Substitutions in a minibinder against a WbuC family cupin fold metalloprotein

The target, a cupin fold metalloprotein of the WbuC family from Rhodospirillales: MAESIFNTQAILSVTPEIIDDLKQRAEKSPYRRFRLCMHYSVEDLTQEMIIVCCGDSYMPPHRHPKGKSESYHVMEGSMTVYFFDDDGKVRQKLEMAAFGSEKPCIYRLSEPTWHMPVPSSEWLVYHETYSGPFDRDVDVEPPEWLPDSCDGEAVARFIERVKAT

The starting 79-residue minibinder: GKKRRRKVEAKLQLSNGKKIELELTIVSYSEATNEADVEIEASEPVDLEEALEIGDVAAKIIREKFGLEDQEIWFYFKR

Predicted starting complex, target first:
Amino acid sequence: MAESIFNTQAILSVTPEIIDDLKQRAEKSPYRRFRLCMHYSVEDLTQEMIIVCCGDSYMPPHRHPKGKSESYHVMEGSMTVYFFDDDGKVRQKLEMAAFGSEKPCIYRLSEPTWHMPVPSSEWLVYHETYSGPFDRDVDVEPPEWLPDSCDGEAVARFIERVKAT
Amino acid sequence: GKKRRRKVEAKLQLSNGKKIELELTIVSYSEATNEADVEIEASEPVDLEEALEIGDVAAKIIREKFGLEDQEIWFYFKR
Repeated sequence: MAESIFNTQAILSVTPEIIDDLKQRAEKSPYRRFRLCMHYSVEDLTQEMIIVCCGDSYMPPHRHPKGKSESYHVMEGSMTVYFFDDDGKVRQKLEMAAFGSEKPCIYRLSEPTWHMPVPSSEWLVYHETYSGPFDRDVDVEPPEWLPDSCDGEAVARFIERVKAT
Repeated sequence: GKKRRRKVEAKLQLSNGKKIELELTIVSYSEATNEADVEIEASEPVDLEEALEIGDVAAKIIREKFGLEDQEIWFYFKR
């Protein structure tokens, strides 16, 4: 099973039926998520994704380089975005939910900051934008304090510690 | 340098009956993020639903042929 696919069409609209298909794919994925990249490739100047996550999906903390920014728009459900210092201590959190609640539905991150989006509902659907072009070796920096992603117990303990903050 | 890109060809019939030939190329791999990018060249244009179905088959092929079982794979279509 794929975990992501890039758009093939000049005009793309995202329907409820597409979202339901992405949810089915997310449920079956070992990553418990699926991304529809609305742009054609990593070369595009505007990178946009619809990201569908099960509530237990793990998206590890990361940082983007100076000059790159991102935003999230929650379309369904809720998440908490955790922000960390260089030592891996949580310094701030932002609780987000779909439009229509008291919580923010959109955020933008414009400077290099360690951050981790964590679903806080059974389903999370959000739109992410990011400054392209995208190079995986440059644009996503993992911090040194992360648990080994292959160690499910270490990941679970890390998430529990982060949420207890 | 001169590393040859890993490629594999496949033929498949989509659930809508359409027969399509694919060439799959691993174009990048990142150890830092444990992610790979795979380019799909399809024998004819495909819509999004067809692309999603092709991605599932392509993921199975790439993982089995090249041992990428633990990598998150991003599929895009050659234009």

The site includes the target's N-terminal strand (Ser4 to Phe6), nonpolar residues such as Leu22, Phe34 and Leu36, and the basic Arg25, Arg33, Arg35 and Arg136. The binder meets it mainly with its first helix and fourth strand. Nothing here has been assayed: all structures and effects on binding are a model's predictions. Each variant is made from the baseline, the best design so far, and compared with it.

1. Q: Binder Arg63 touches target Met1 and Glu3, Trp74 lies against target Ser4, Phe6, Arg35, Cys37, Met49 and Arg136, and Arg79 meets target Thr8 and Tyr40. Is predicted binding weaker or stronger with R63Y, W74E and R79Y?
A: Far weaker, and the model cannot place the binder reliably. Losing the broad tryptophan ring is a plausible cause, though the substitutions are not tested separately.

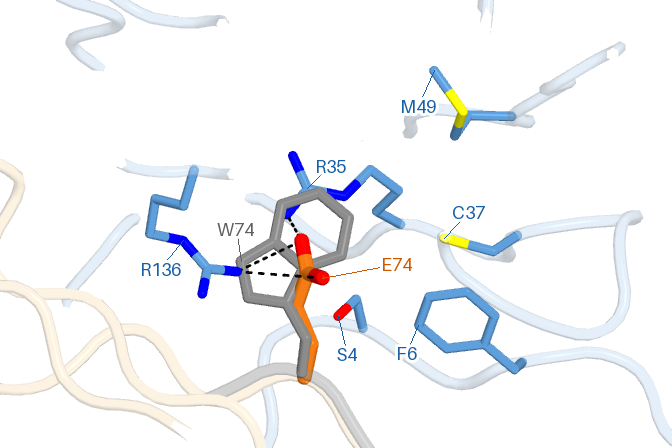
W74E, with the old side chain gray, the new one orange, and target residues including Phe6, Arg35 and Met49 blue. In every panel, a dashed line is a polar contact in that particular model; the text goes by what most predictions agree on, which may be fewer bonds.

2. Q: Binder Phe77, on the fourth strand, rests against target Ile5 and Thr8. In which direction does F77Q push predicted binding?
A: Nowhere much, so the baseline stays. Gln77 makes a backbone hydrogen bond with target Tyr40, and the ring appears dispensable.

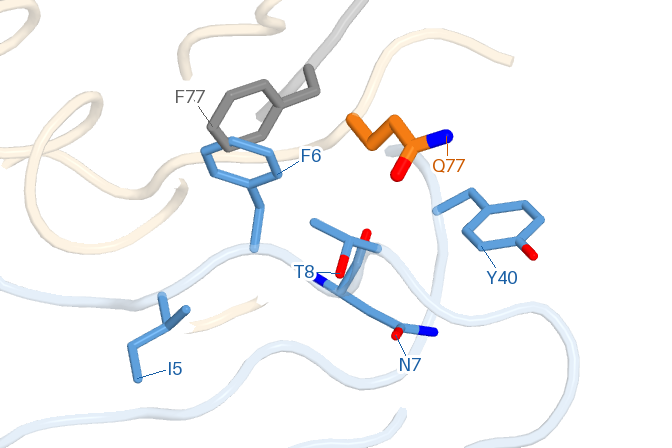
F77Q beside target Ile5, Thr8 and Tyr40.

3. Q: Binder Asp70 and Glu72 touch target Tyr31, Glu72 also forms salt bridges with target Arg33 and Arg35, and Phe75 meets target Ala2 and Phe6. Judge the D70E, E72K, F75H variant: does predicted binding drop?
A: Yes, it drops. His75 keeps the old contacts, but Glu70 loses its hold and Lys72 forms no salt bridges. A positive charge facing arginines is the likely problem.

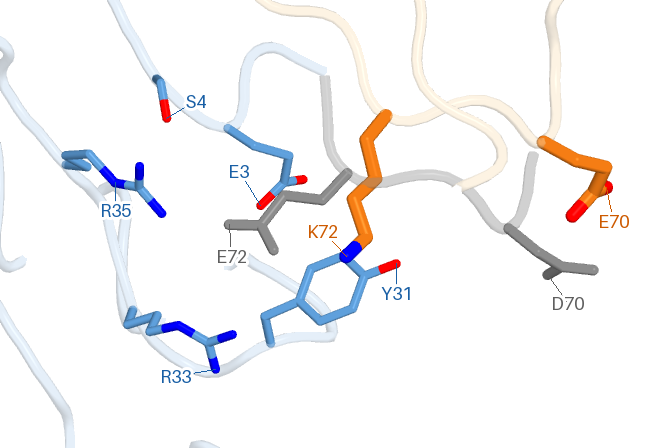
E72K and D70E near target Tyr31, Arg33 and Arg35.

4. Q: Besides pairing with those arginines, binder Glu72 leans on target Glu3 and Tyr31. Is modelled binding weaker or stronger with E72F alone?
A: Weaker. Phe72 touches target Glu3, Ser4 and Tyr31, but this packing apparently cannot replace the salt bridges.

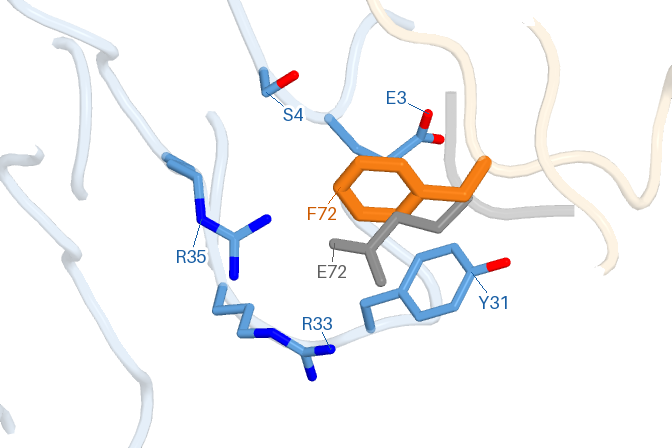
E72F among target Glu3, Ser4, Tyr31, Arg33 and Arg35.

5. Q: Binder Glu35 pairs with target Arg136, while on the helix Leu48 touches target Ile18 and Leu36, and Arg63 reaches target Met1 and Glu3. Which way do E35A, L48R and R63Q push computed binding?
A: It stays about level, and none is kept. Ala35 rests on target Arg136, Gln63 disengages, and Arg48 meets target Ile5 and pairs with Asp21. Gains may be offsetting losses.

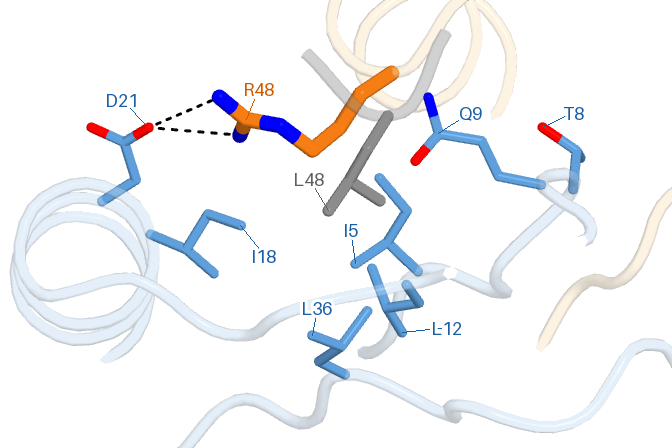
L48R with target Ile5, Ile18, Asp21 and Leu36.

6. Q: Binder Phe75, on the fourth strand, touches target Ala2 and bonds to the backbone of target Phe6. Judge F75V: does predicted binding drop?
A: No, it climbs, and this variant becomes the baseline. Val75 packs against target Ile5 and adds a backbone bond to Ser4, while binder Ile73 gains backbone pairing with target Glu3 and Ser4. Valine is compact and favors strands, which probably lets the two strands zip together more fully.

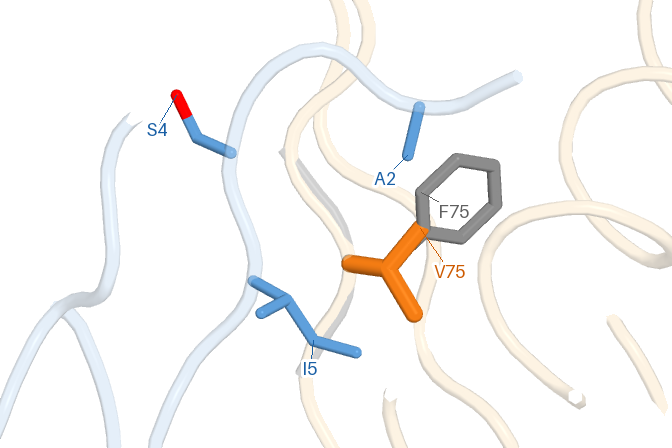
F75V beside target Ala2, Ser4 and Ile5.

7. Q: Binder Leu52, on the helix, nestles against target Ile5, Arg25 and Phe34. Is binding expected to be weaker or stronger with L52K?
A: Far weaker. Lys52 still touches target Ile5 and gains a salt bridge to Asp21, but leaves Arg25 and Phe34. A charge seems a poor exchange for nonpolar packing here.

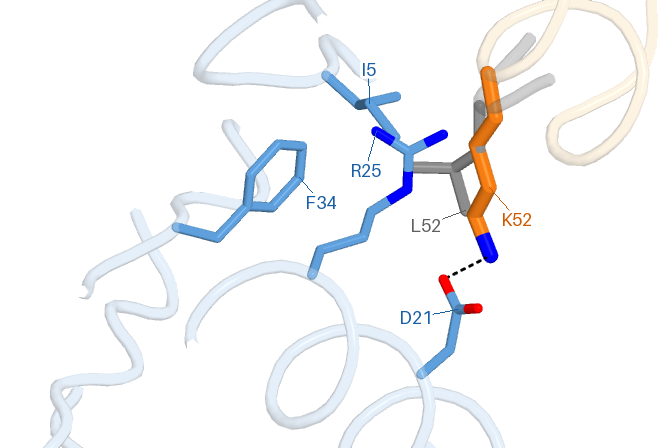
L52K with target Ile5, Asp21, Arg25 and Phe34.

8. Q: Binder Glu72 still pairs with target Arg33 and Arg35 and touches Glu3 and Tyr31. In which direction does E72S push predicted binding?
A: Downward. Ser72 holds only target Tyr31. Serine is short and neutral, so the lost salt bridges are again the likely cost.

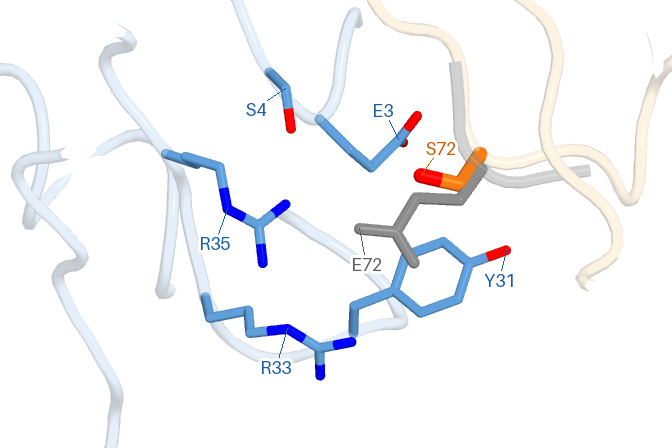
E72S near target Tyr31, Arg33 and Arg35.

9. Q: Binder Glu35, on the third strand, lies along target Arg136 and forms a salt bridge with it. Judge E35S: does modelled binding drop?
A: Yes, it drops. Ser35 makes only a hydrogen bond to that arginine, and binder Glu72 and Trp74 lose some contacts. Since variant 5 tolerates alanine here alongside other substitutions, the missing charge may not be the whole explanation.

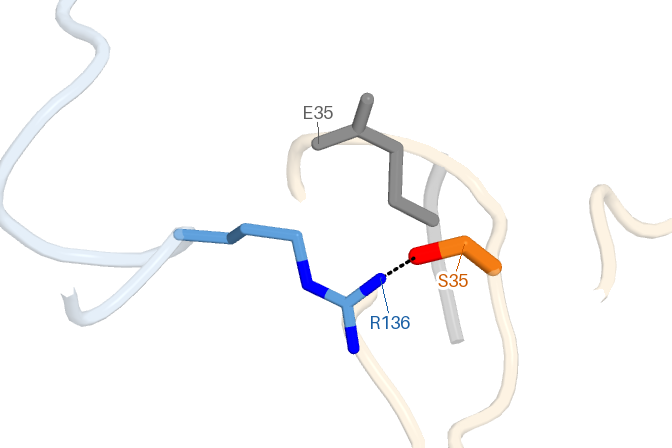
E35S beside target Arg136.

10. Q: Binder Tyr76, on the fourth strand, rests on target Phe6. Is predicted binding weaker or stronger with Y76Q?
A: Stronger, and Y76Q joins F75V in the baseline. Gln76 rests on the same phenylalanine, so the contacts do not explain the gain.

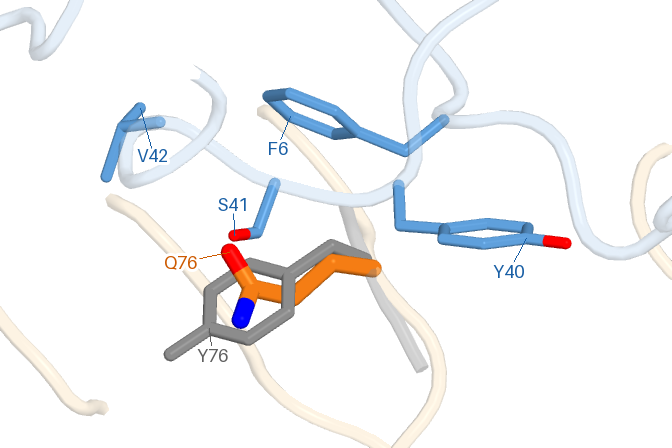
Y76Q with target Phe6, Tyr40, Ser41 and Val42.

11. Q: Binder Val46 bonds through its backbone to target Thr8, Glu72 pairs with target Arg33 and Arg35, and Arg79 touches target Tyr40. Which way do V46A, E72D and R79M push computed binding?
A: Downward. Ala46 and Met79 keep and extend the old contacts. Asp72 retains the salt bridges but brings its charge close to target Glu3, so repulsion may contribute.

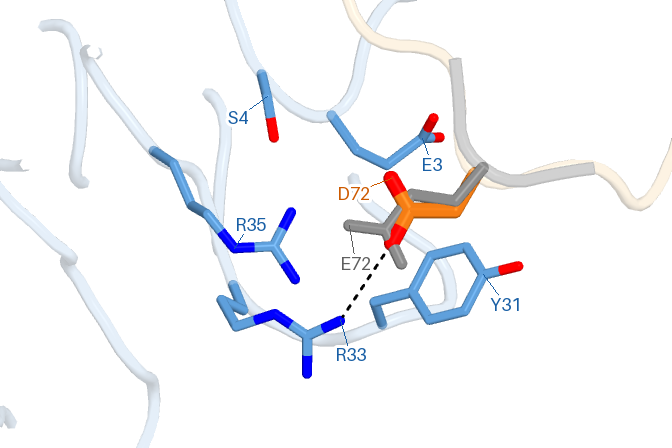
E72D near target Glu3, Arg33 and Arg35.

12. Q: Binder Leu52 touches target Ile5, Arg25 and Phe34, Ile73 pairs with the backbone of target Glu3 and Ser4, and Phe77 meets target Thr8. Judge L52S, I73Y and F77G together: does predicted binding drop?
A: Yes, steeply, and no dependable bound arrangement emerges. Serine removes nonpolar bulk and glycine may loosen the strand, but no single substitution can be blamed.

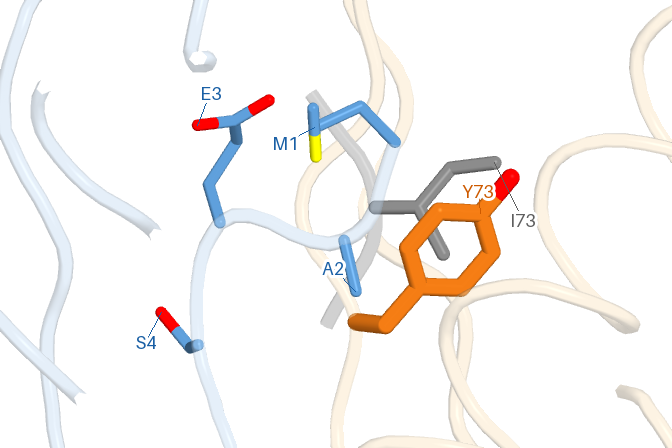
I73Y beside target Met1, Ala2, Glu3 and Ser4.

13. Q: Binder Lys60, on the helix, has no lasting contact with the target. Is modelled binding weaker or stronger with K60E?
A: Neither, and the baseline stands. Glu60 only grazes target Met1, probably too peripheral for the charge reversal to matter.

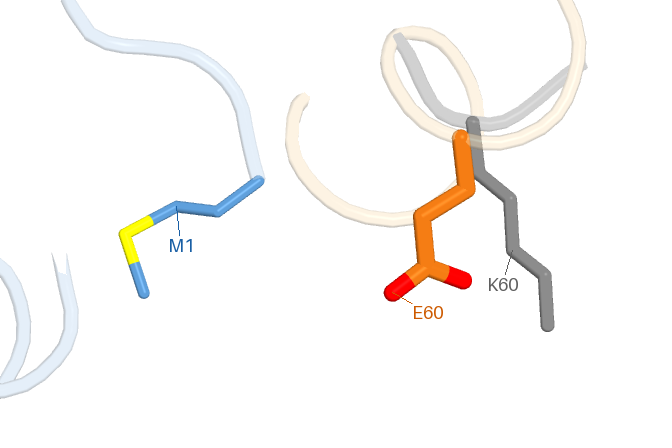
K60E near target Met1.

14. Q: Binder Glu72 pairs with target Arg33 and Arg35, Trp74 covers target Ser4, Phe6, Arg35, Cys37 and Arg136, and Arg79 touches target Tyr40. In which direction do E72Q, W74P and R79F push predicted binding?
A: Sharply downward. Phe79 touches target Thr8 and Tyr40, but Gln72 lacks the salt bridges and Pro74 reaches only target Arg136. Binder Ile73 also loses its backbone bond to target Ser4, which suggests that proline distorts the strand.

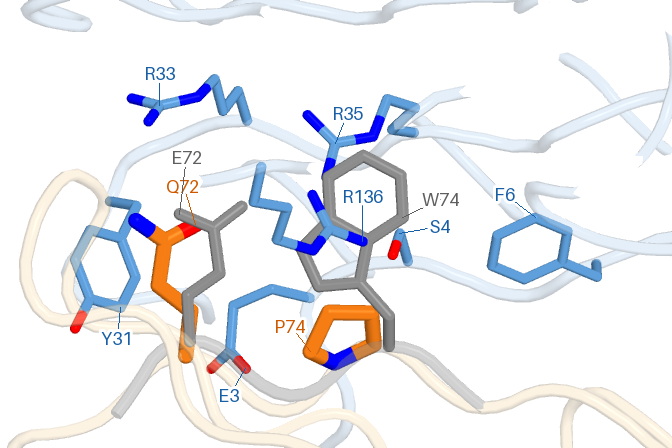
E72Q and W74P with target Phe6, Arg33, Arg35 and Arg136.

15. Q: Binder Ala51 brushes target Ile5 and Thr8, Asp56 touches target Met1 and pairs with Arg25, and Glu72 pairs with target Arg33 and Arg35. Judge A51M, D56R and E72S: does computed binding drop?
A: Yes, by a lot. Met51 meets target Thr8, Ser72 keeps only target Tyr31, and Arg56 faces the like charge of target Arg25. E72S alone costs less on an earlier baseline, so this repulsion plausibly adds to the loss.

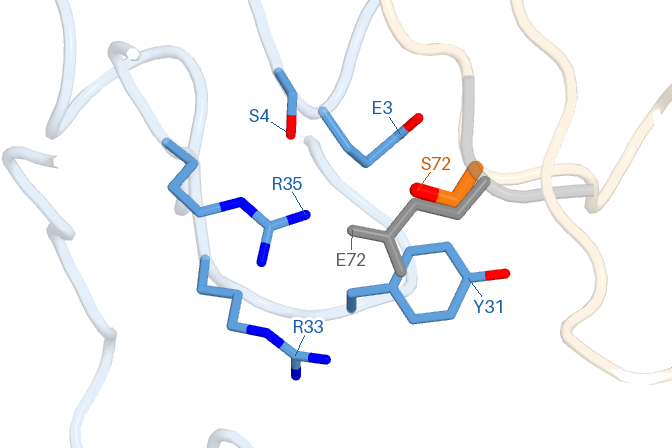
E72S among target Glu3, Tyr31, Arg33 and Arg35.

16. Q: Binder Gly1 and Val27 make no consistent target contact, while Leu52 sits against target Ile5, Arg25 and Phe34. Is predicted binding weaker or stronger with G1S, V27L and L52F?
A: Stronger, and all three enter the baseline. Phe52 keeps leucine's partners and also reaches target Leu22 and Leu36, while Ser1 and Leu27 stay off the interface. Fuller packing by the ring is the likeliest reason, although L52F is not tested alone.

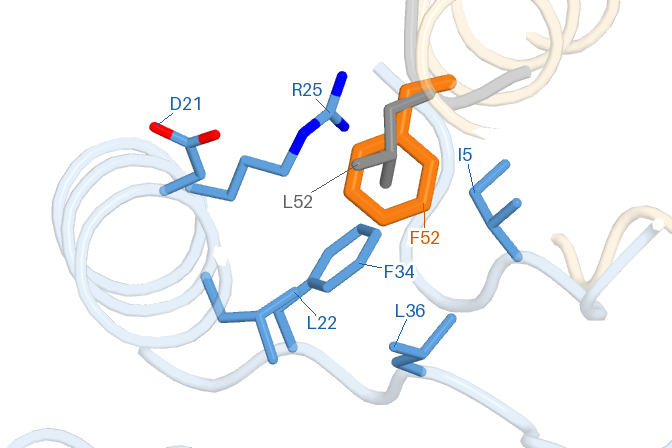
L52F with target Ile5, Leu22, Arg25, Phe34 and Leu36.

The best design carries G1S, V27L, L52F, F75V and Y76Q, and is predicted to bind far better than the start, with a confidently modelled interface: SKKRRRKVEAKLQLSNGKKIELELTILSYSEATNEADVEIEASEPVDLEEAFEIGDVAAKIIREKFGLEDQEIWVQFKR

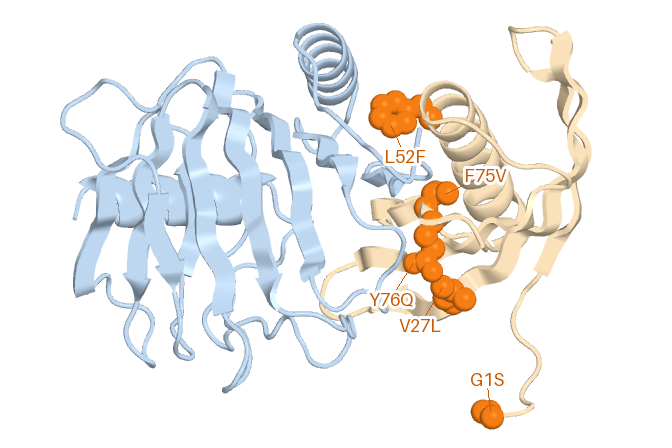
The final complex, with the target pale blue, the binder pale orange and side chains that differ from the start as orange spheres.

The predictions favor a binder whose fourth strand pairs with the target's N-terminal strand through the backbones of positions 73 and 75, with valine preferred to phenylalanine at 75. Trp74 spreads across the surface around target Phe6, and both variants that replace it fare far worse, though each has other substitutions. Glutamine outperforms tyrosine at binder position 76 for no clear reason. On the helix, position 52 appears to want a large nonpolar side chain facing target Ile5, Leu22, Phe34 and Leu36.

Around this core, the predictions favor acidic side chains facing the target's arginines: binder Glu72 for Arg33 and Arg35 above all, and less certainly Glu35 for Arg136 and Asp56 for Arg25. Binder positions 60 and 77 tolerate the single substitutions tried. The changes to avoid are a charged or small polar residue at 52, replacing Glu72, placing like charges together, and probably proline or glycine in the pairing strand.